# Interface mutations in a nanobody designed against a BsuPI domain protein

The starting design was a 126-residue nanobody modelled against the strands and adjoining loops of an intracellular proteinase inhibitor BsuPI domain-containing protein from Streptosporangiaceae. All structures and binding outcomes described here were computed, not measured.

Target sequence: MDAISSLSRPYVYVWIEGAYGTETVQLAFTGVGVKPTEDDWRAAEWNTASITREGAEARVLVGPGSPNELPVGTYDVWARVTAPVEQPVMLAGQLPIV

Starting nanobody: QVQLVESGGGLVQAGGSLRLSCAASGLRIRSYGMAWFRRAPGKEREFVAAINPSGTPPYYADSVKGRFTISRDHAKNTVSLQMNSLRPEDTAVYYCAAVRVFSVAQADREDAYSYWGQGTRVTVSA

The two are predicted to dock like this:
Amino acid sequence: MDAISSLSRPYVYVWIEGAYGTETVQLAFTGVGVKPTEDDWRAAEWNTASITREGAEARVLVGPGSPNELPVGTYDVWARVTAPVEQPVMLAGQLPIV
Amino acid sequence: QVQLVESGGGLVQAGGSLRLSCAASGLRIRSYGMAWFRRAPGKEREFVAAINPSGTPPYYADSVKGRFTISRDHAKNTVSLQMNSLRPEDTAVYYCAAVRVFSVAQADREDAYSYWGQGTRVTVSA
């Protein structure tokens, strides 16, 4: 079975060091080596069971019937956390969709 | 750099138990999805169990559900596989694997994982 079938609707998880789990969090899925634009950011949610003093786990639902339908391909996965003043952005890793 | 080292393999009688451990260095397992795979003689490597960065819920291959338990220890930076009610068909080399961006739908795929250990051998005698 391939990584994520384009027919599947799974959660994608990313641990975000230093997050409180109360901030606004977004993930973006871009082509490899491509920085996200404003239209790429997708609403994410915190896995509330994951929240610790060291950070928290963000997740988004992807695939058919989700807000985040991803065609077949490999994506860079980005996270953006929005605090009252700061808005850090980080590259988390890659995700293959098959 | 990143190193995953499995230990705890050995020879065990059918019906017995064994606990495997995977020690990580060069990465913090808290930030990674972690998995166990195994390769039986003459077979392709197959998925055993996986766990997301937060540790809940774990995901298991049907062949090991109810018998195996994956867990993580962030203080020791290790992931473990408790194997109970072992059967001869569980005989394999067991590998630990890690990935930064985790999804349950791809948890059973070798190519979803970026780092691999060298493996530890488990032999279950009849």

Residues are numbered sequentially along each chain, without an antibody numbering scheme. In CDR1, Arg28 formed salt bridges with target Glu17 and Glu54. CDR2 gathered around target Glu57. In CDR3, Val101 lay against target Val14, Val77, Ala92, Gly93 and Leu95, while Phe102 paired its backbone with that of target Tyr13. Each step mutated the baseline, meaning the best design up to that point.

## Step 1: Ser103Asn and Val104Leu

In CDR3, Ser103 hydrogen-bonded to the backbone of target Tyr11, a residue that Val104 only grazed. The Ser103Asn/Val104Leu variant showed a predicted loss of affinity and was dropped. It could not be placed reliably on the target, so the contacts offered no explanation.

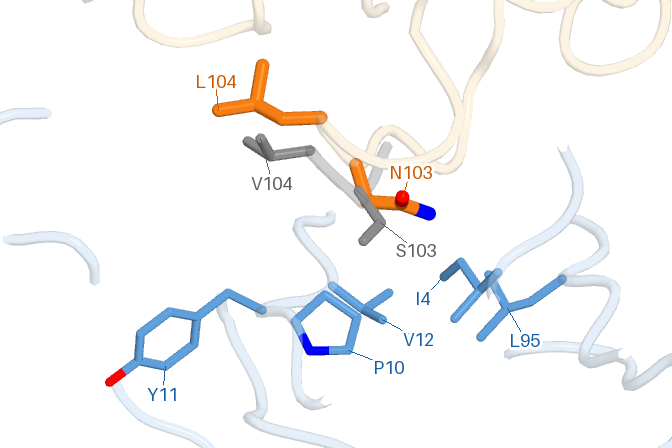
Ser103Asn and Val104Leu near target Pro10, Tyr11 and Val12, with old side chains in gray, new ones in orange and target residues in blue. Dashes in these pictures mark polar contacts in a single prediction; the text goes by what most predictions agree on, which may be fewer bonds.

## Step 2: Val104Ser and Ala105Gly

Val104 brushed target Tyr11, and Ala105 rested on target Pro10. Introducing Val104Ser and Ala105Gly greatly increased predicted affinity, and both were carried forward. Ser104 paired its backbone with that of target Tyr11 and bonded to the same backbone through its hydroxyl, while Gly105 made only light contact. The smaller residues may have let CDR3 settle closer to the strand, although this step did not separate their effects.

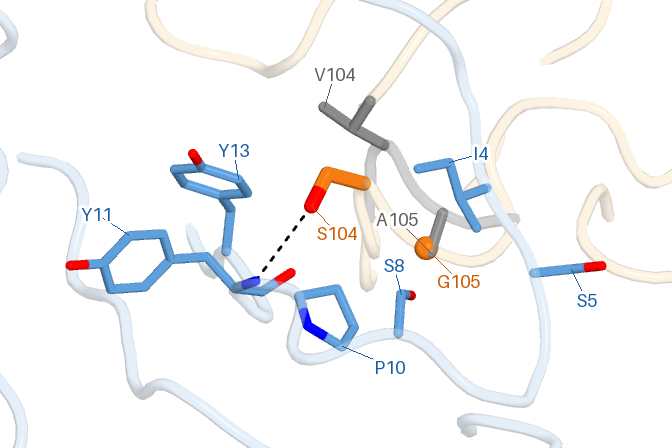
Val104Ser and Ala105Gly beside target Pro10, Tyr11 and Tyr13.

## Step 3: Ser104Ala

Ser104Ala removed the hydroxyl that bonded to the backbone of target Tyr11. Against the baseline, predicted binding was worse, and serine was kept. Ala104 only skimmed target Ile4 and Tyr11, and the backbone pairing was gone too. This suggested that the hydroxyl mattered beyond serine's small size.

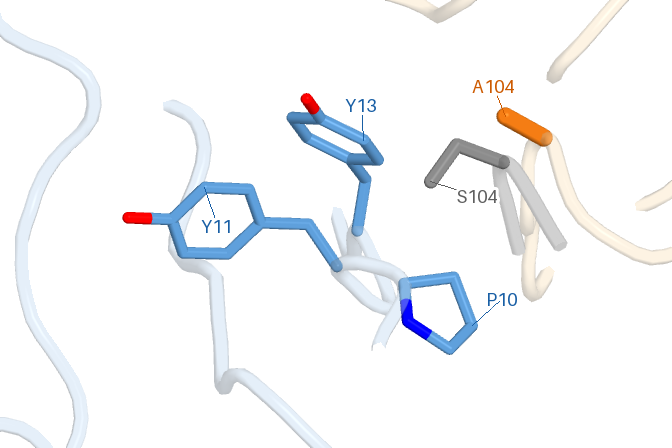
Ser104Ala beside target Pro10, Tyr11 and Tyr13.

## Step 4: Arg30Thr and Thr56Asp

Arg30 in CDR1 lay against target Trp15, and Thr56 in CDR2 lightly touched target Asn47 and Ala49. The Arg30Thr/Thr56Asp variant lost predicted affinity and was set aside. Thr30 scarcely reached target Trp15, and Asp56 only grazed target Asn47. Poorer coverage of the tryptophan ring was plausible as a cause, but the added acid could also have contributed.

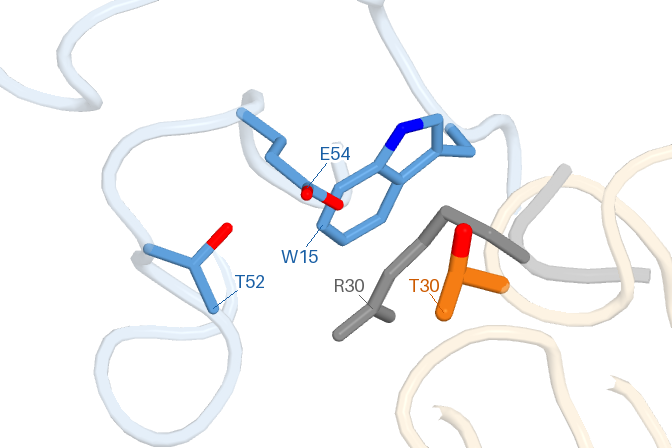
Arg30Thr near target Trp15, Thr52 and Glu54.

## Step 5: Asp111Ile

Asp111 in CDR3 made marginal contact with target Pro96. Introducing Asp111Ile increased predicted affinity, and the variant became the baseline. Ile111 lightly touched target Pro96 and Val98. With so little new contact, the benefit may have come from removing a charge beside these nonpolar residues.

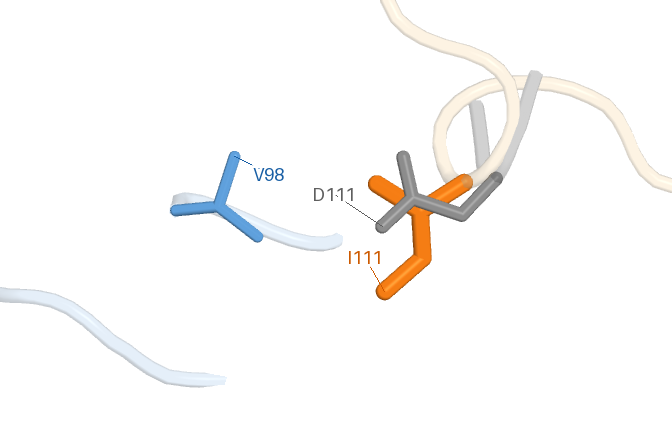
Asp111Ile next to target Val98.

## Step 6: Gly105Asp

Gly105Asp added an acidic side chain where CDR3 brushed target Ser5 and Pro10. Relative to the baseline, modelled binding was far worse, and glycine stayed. Asp105 hydrogen-bonded to target Ser8 and pressed against target Pro10, so its contacts did not explain the loss. Partly burying a carboxylate may have cost more than the bond returned.

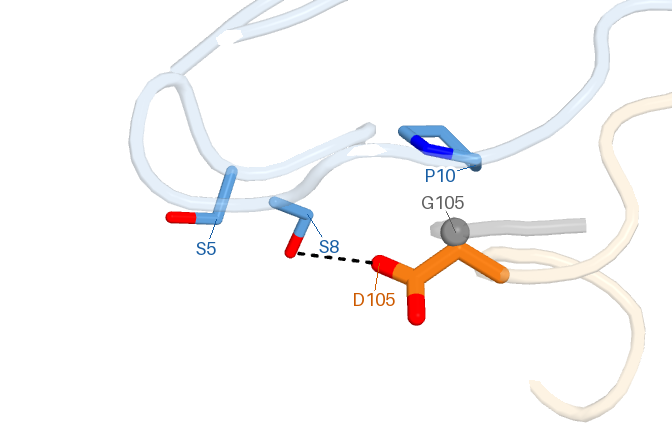
Gly105Asp among target Ser5, Ser8 and Pro10.

## Step 7: Ser31Asn

Ser31 in CDR1 sat against target Trp15. The Ser31Asn variant showed a loss in computed affinity and was discarded. Asn31 touched target Trp15 and Glu17 only lightly, and binder Arg28 lost its salt bridge to target Glu54. Asparagine may have disturbed the seating of CDR1.

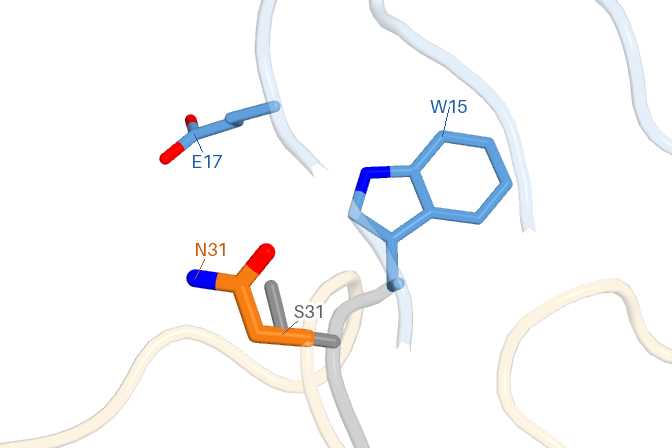
Ser31Asn beside target Trp15 and Glu17.

## Step 8: Ala107Glu and Ile111Tyr

In CDR3, Ala107 had no consistent target contact, and Ile111 skimmed target Pro96 and Val98. Introducing Ala107Glu and Ile111Tyr sharply decreased predicted affinity, and neither was kept. Glu107 found no partner, while Tyr111 lay on target Ala3 and bonded to the backbone of target Ile4. The nanobody shifted, losing contacts with target Tyr13, Trp15 and Glu54. The bulky tyrosine may have displaced it, though an effect of the glutamate could not be excluded.

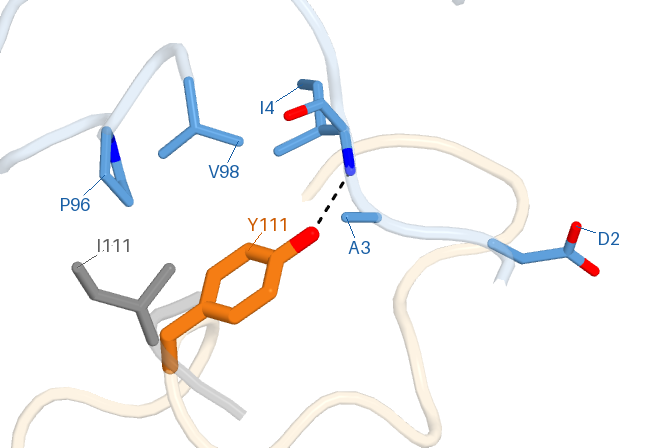
Ile111Tyr near target Ala3, Ile4, Pro96 and Val98.

## Step 9: Ser54Asn and Arg100Gly

Ser54Asn replaced a CDR2 serine that hydrogen-bonded to target Asn47 and Glu57, and Arg100Gly removed a CDR3 side chain bonded to the backbone of target Trp15. Against the baseline, the pair was predicted to bind far worse and was rejected. No reliable binding orientation emerged. Disturbing polar anchors in separate loops was a likely cause, but their shares were unknown.

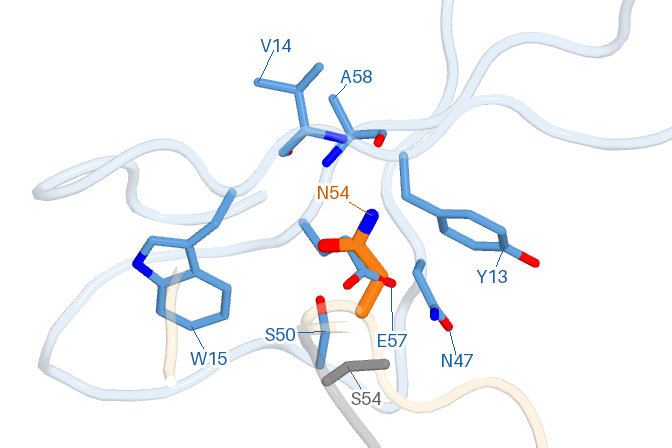
Ser54Asn, with the variant laid onto the earlier design's pose, near target Asn47, Ser50 and Glu57.

## Step 10: Pro57Asp

Pro57 in CDR2 made no lasting contact with the target. The Pro57Asp variant gained predicted affinity and became the baseline. Asp57 lay against target Tyr13 and hydrogen-bonded to it, while binder Thr56 now bonded to target Asn47 and rested on target Ala49. Binder Ser31 and Pro53 eased away from target Trp15. A carboxylate suits a tyrosine hydroxyl, and removing proline may also have let the loop adjust.

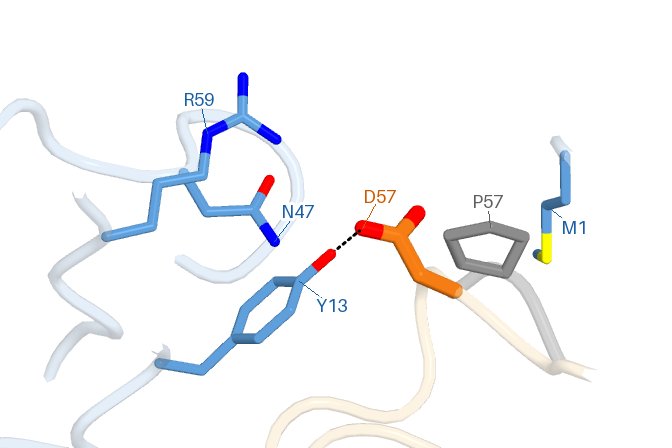
Pro57Asp near target Tyr13, Asn47 and Arg59.

## Step 11: Ser31Tyr and Ser104Phe

Ser31 now only grazed target Trp15 and Glu17, while Ser104 held the backbone of target Tyr11. Introducing Ser31Tyr and Ser104Phe greatly decreased predicted affinity, and both were dropped. Tyr31 lay against target Trp15 and Glu17, bonding to the latter. Phe104 kept the backbone pairing and leaned on target Tyr13, which lost its hydrogen bond from binder Tyr59. Given step 3, the missing hydroxyl at position 104 was a reasonable suspect, although this step did not isolate it.

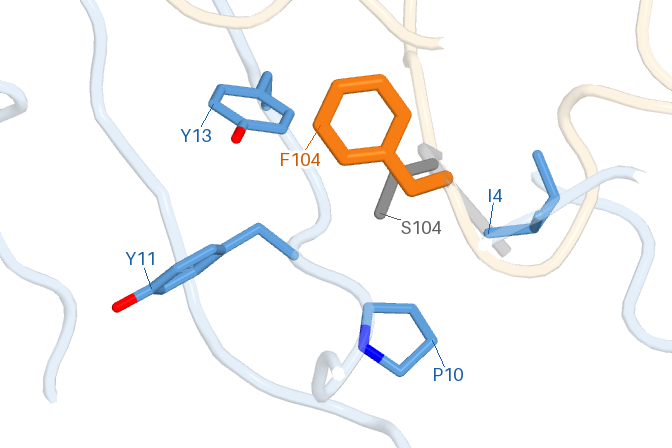
Ser104Phe beside target Pro10, Tyr11 and Tyr13.

## Step 12: Gln106Tyr

Gln106Tyr replaced a CDR3 residue that rested on target Ile97 and bonded to the backbone of target Val98. Compared with the baseline, predicted binding was worse, and glutamine stayed. Tyr106 kept those interactions and added packing against target Val98, but binder Arg109 and Ile111 lost theirs against target Val98 and Pro96, respectively. The salt bridge from binder Arg28 to target Glu54 also broke. The ring may have crowded its neighbours.

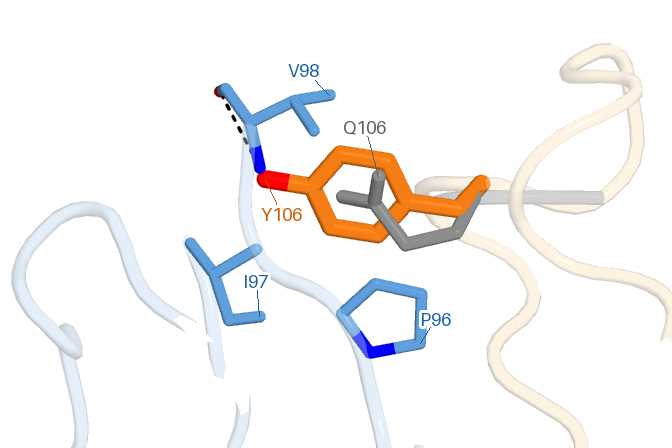
Gln106Tyr beside target Pro96, Ile97 and Val98.

## Step 13: Ser54Arg and Asp57Pro

In CDR2, Ser54 bonded to target Asn47 and Glu57, and Asp57 to target Tyr13. The Ser54Arg/Asp57Pro variant showed a large predicted loss of affinity and was discarded. Arg54 lay across target Trp15, Ser50 and Glu57 without serine's side-chain hydrogen bonds, Pro57 had no stable contact, and binder Asn52 lost its bond to target Glu57. Reversing step 10 probably explained part of the loss, and arginine may have been too long for this polar site.

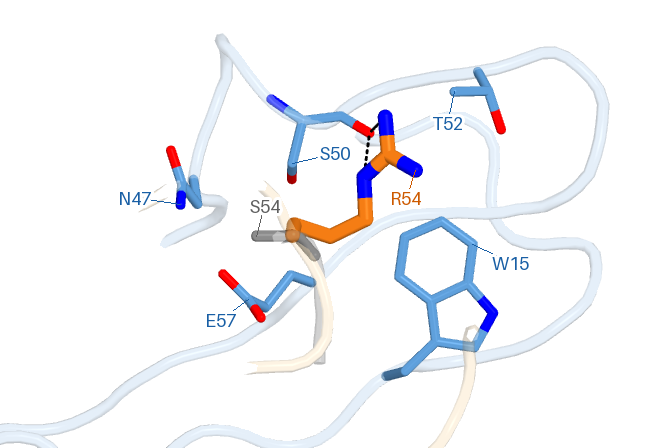
Ser54Arg among target Trp15, Asn47, Ser50 and Glu57.

## Step 14: Ser31Trp

Ser31 in CDR1 lightly touched target Trp15 and Glu17. Introducing Ser31Trp left predicted affinity essentially unchanged, so serine was retained. Trp31 lay against both residues and hydrogen-bonded to target Glu17, without evident benefit. Its tolerance of a large ring made position 31 the less likely source of the loss in step 11.

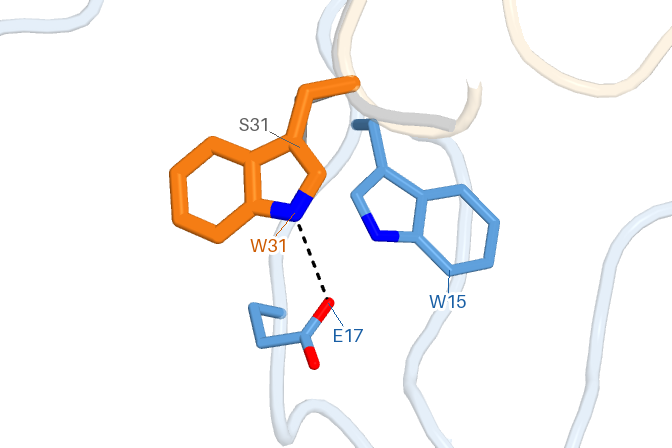
Ser31Trp beside target Trp15 and Glu17.

## Step 15: Pro58Trp

Pro58Trp altered a CDR2 position with no persistent target contact. Against the baseline, computed binding was about equivalent, and the mutation was not adopted. Trp58 also found no partner, suggesting that this position lay outside the working interface.

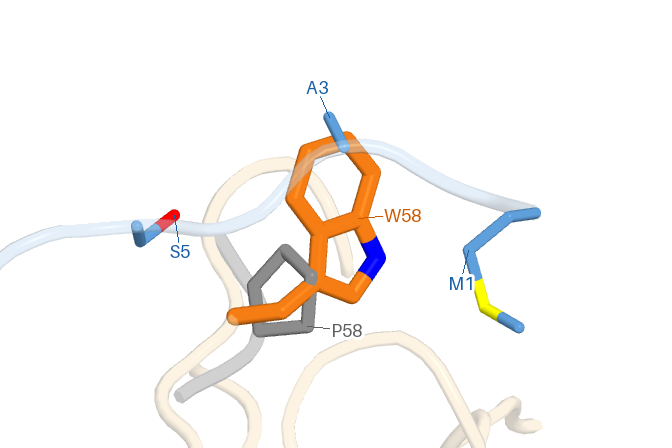
Pro58Trp with target Met1, Ala3 and Ser5.

## Step 16: Arg30Ile and Pro53Arg

Arg30 in CDR1 covered target Trp15 and formed a salt bridge with target Glu54, while Pro53 in CDR2 brushed target Tyr13, Trp15 and Glu57. The Arg30Ile/Pro53Arg variant suffered a large loss of predicted affinity and was rejected. Ile30 kept only faint contact. Arg53 pressed against target Trp15 and Glu57 and took over the backbone bond to the latter from binder Ser54, while binder Arg100 lost its bond to target Trp15. The missing salt bridge, crowding by Arg53, or both may have been responsible.

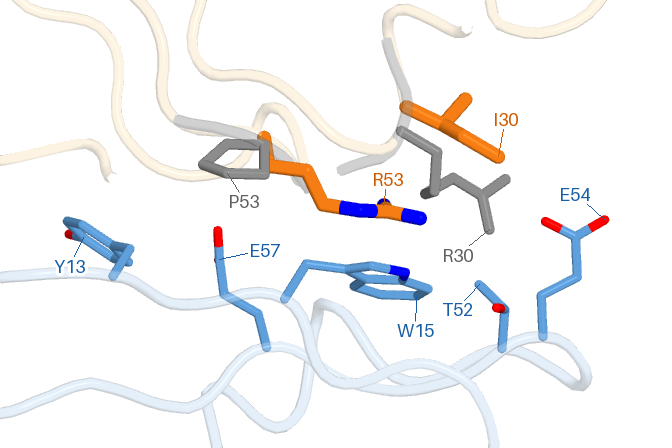
Arg30Ile and Pro53Arg near target Trp15, Glu54 and Glu57.

## Step 17: Ser103Asp

Ser103 in CDR3 by now only skimmed target Tyr11, Val12 and Leu95. Introducing Ser103Asp left expected affinity about the same, and the baseline stood. Asp103 settled against target Val12 and Leu95, and binder Gln106 gained a bond to the backbone of target Pro96, where binder Ile111 lost its packing. These changes may have cancelled out.

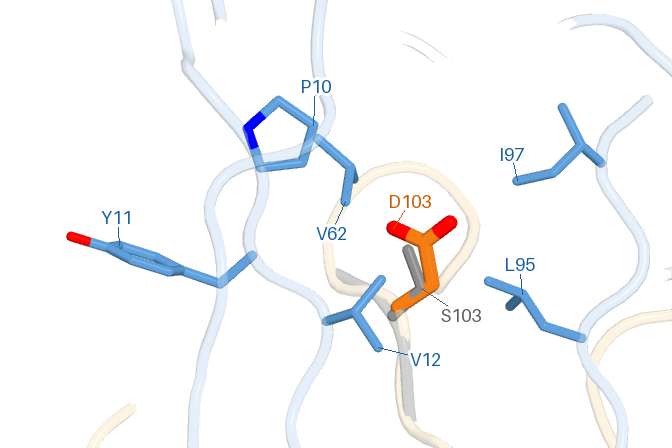
Ser103Asp near target Tyr11, Val12 and Leu95.

## The resulting design

The best design overall was the baseline from step 10, carrying Pro57Asp, Val104Ser, Ala105Gly and Asp111Ile. It was predicted to bind far better than the start, and its interface was modelled with confidence.

Final nanobody: QVQLVESGGGLVQAGGSLRLSCAASGLRIRSYGMAWFRRAPGKEREFVAAINPSGTDPYYADSVKGRFTISRDHAKNTVSLQMNSLRPEDTAVYYCAAVRVFSSGQADREIAYSYWGQGTRVTVSA

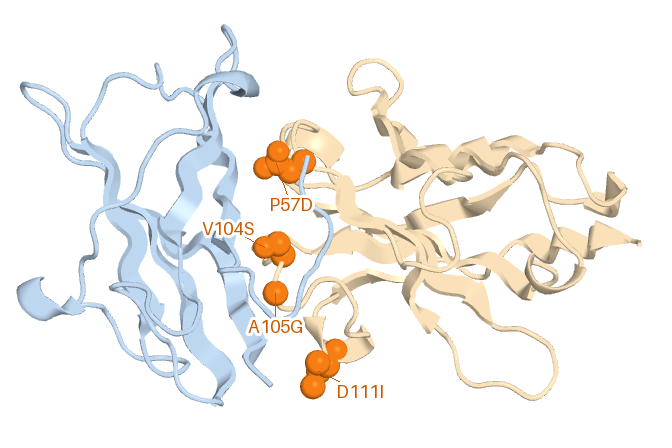
The whole final complex, with the target in pale blue, the binder in pale orange and side chains that differ from the start as orange spheres.

## What the predictions favored

The predictions favored a CDR3 running close along the target strand at Tyr11 and Tyr13, with backbone pairing from binder positions 102 and 104, a small hydroxyl side chain at 104 and glycine at 105. Binder Val101 supplied broad nonpolar packing, though it was never varied. Near the target's C terminus, glutamine was preferred to tyrosine at binder position 106, and isoleucine to aspartate at 111.

In CDR2, they favored compact polar residues: Asn52 and Ser54 facing target Glu57, and Asp57 facing target Tyr13. Binder arginines at 28, 30 and 100 engaged the target patch of Trp15, Glu17 and Glu54, although none was tested alone.

The single changes to avoid were alanine at 104, aspartate at 105, asparagine at 31 and tyrosine at 106. Larger residues at 53, 54, 104 and 111 also accompanied predicted losses, but only in paired mutations. Added contact alone was a poor guide, and the predictions generally favored side chains that left the surrounding hydrogen bonds and salt bridges intact.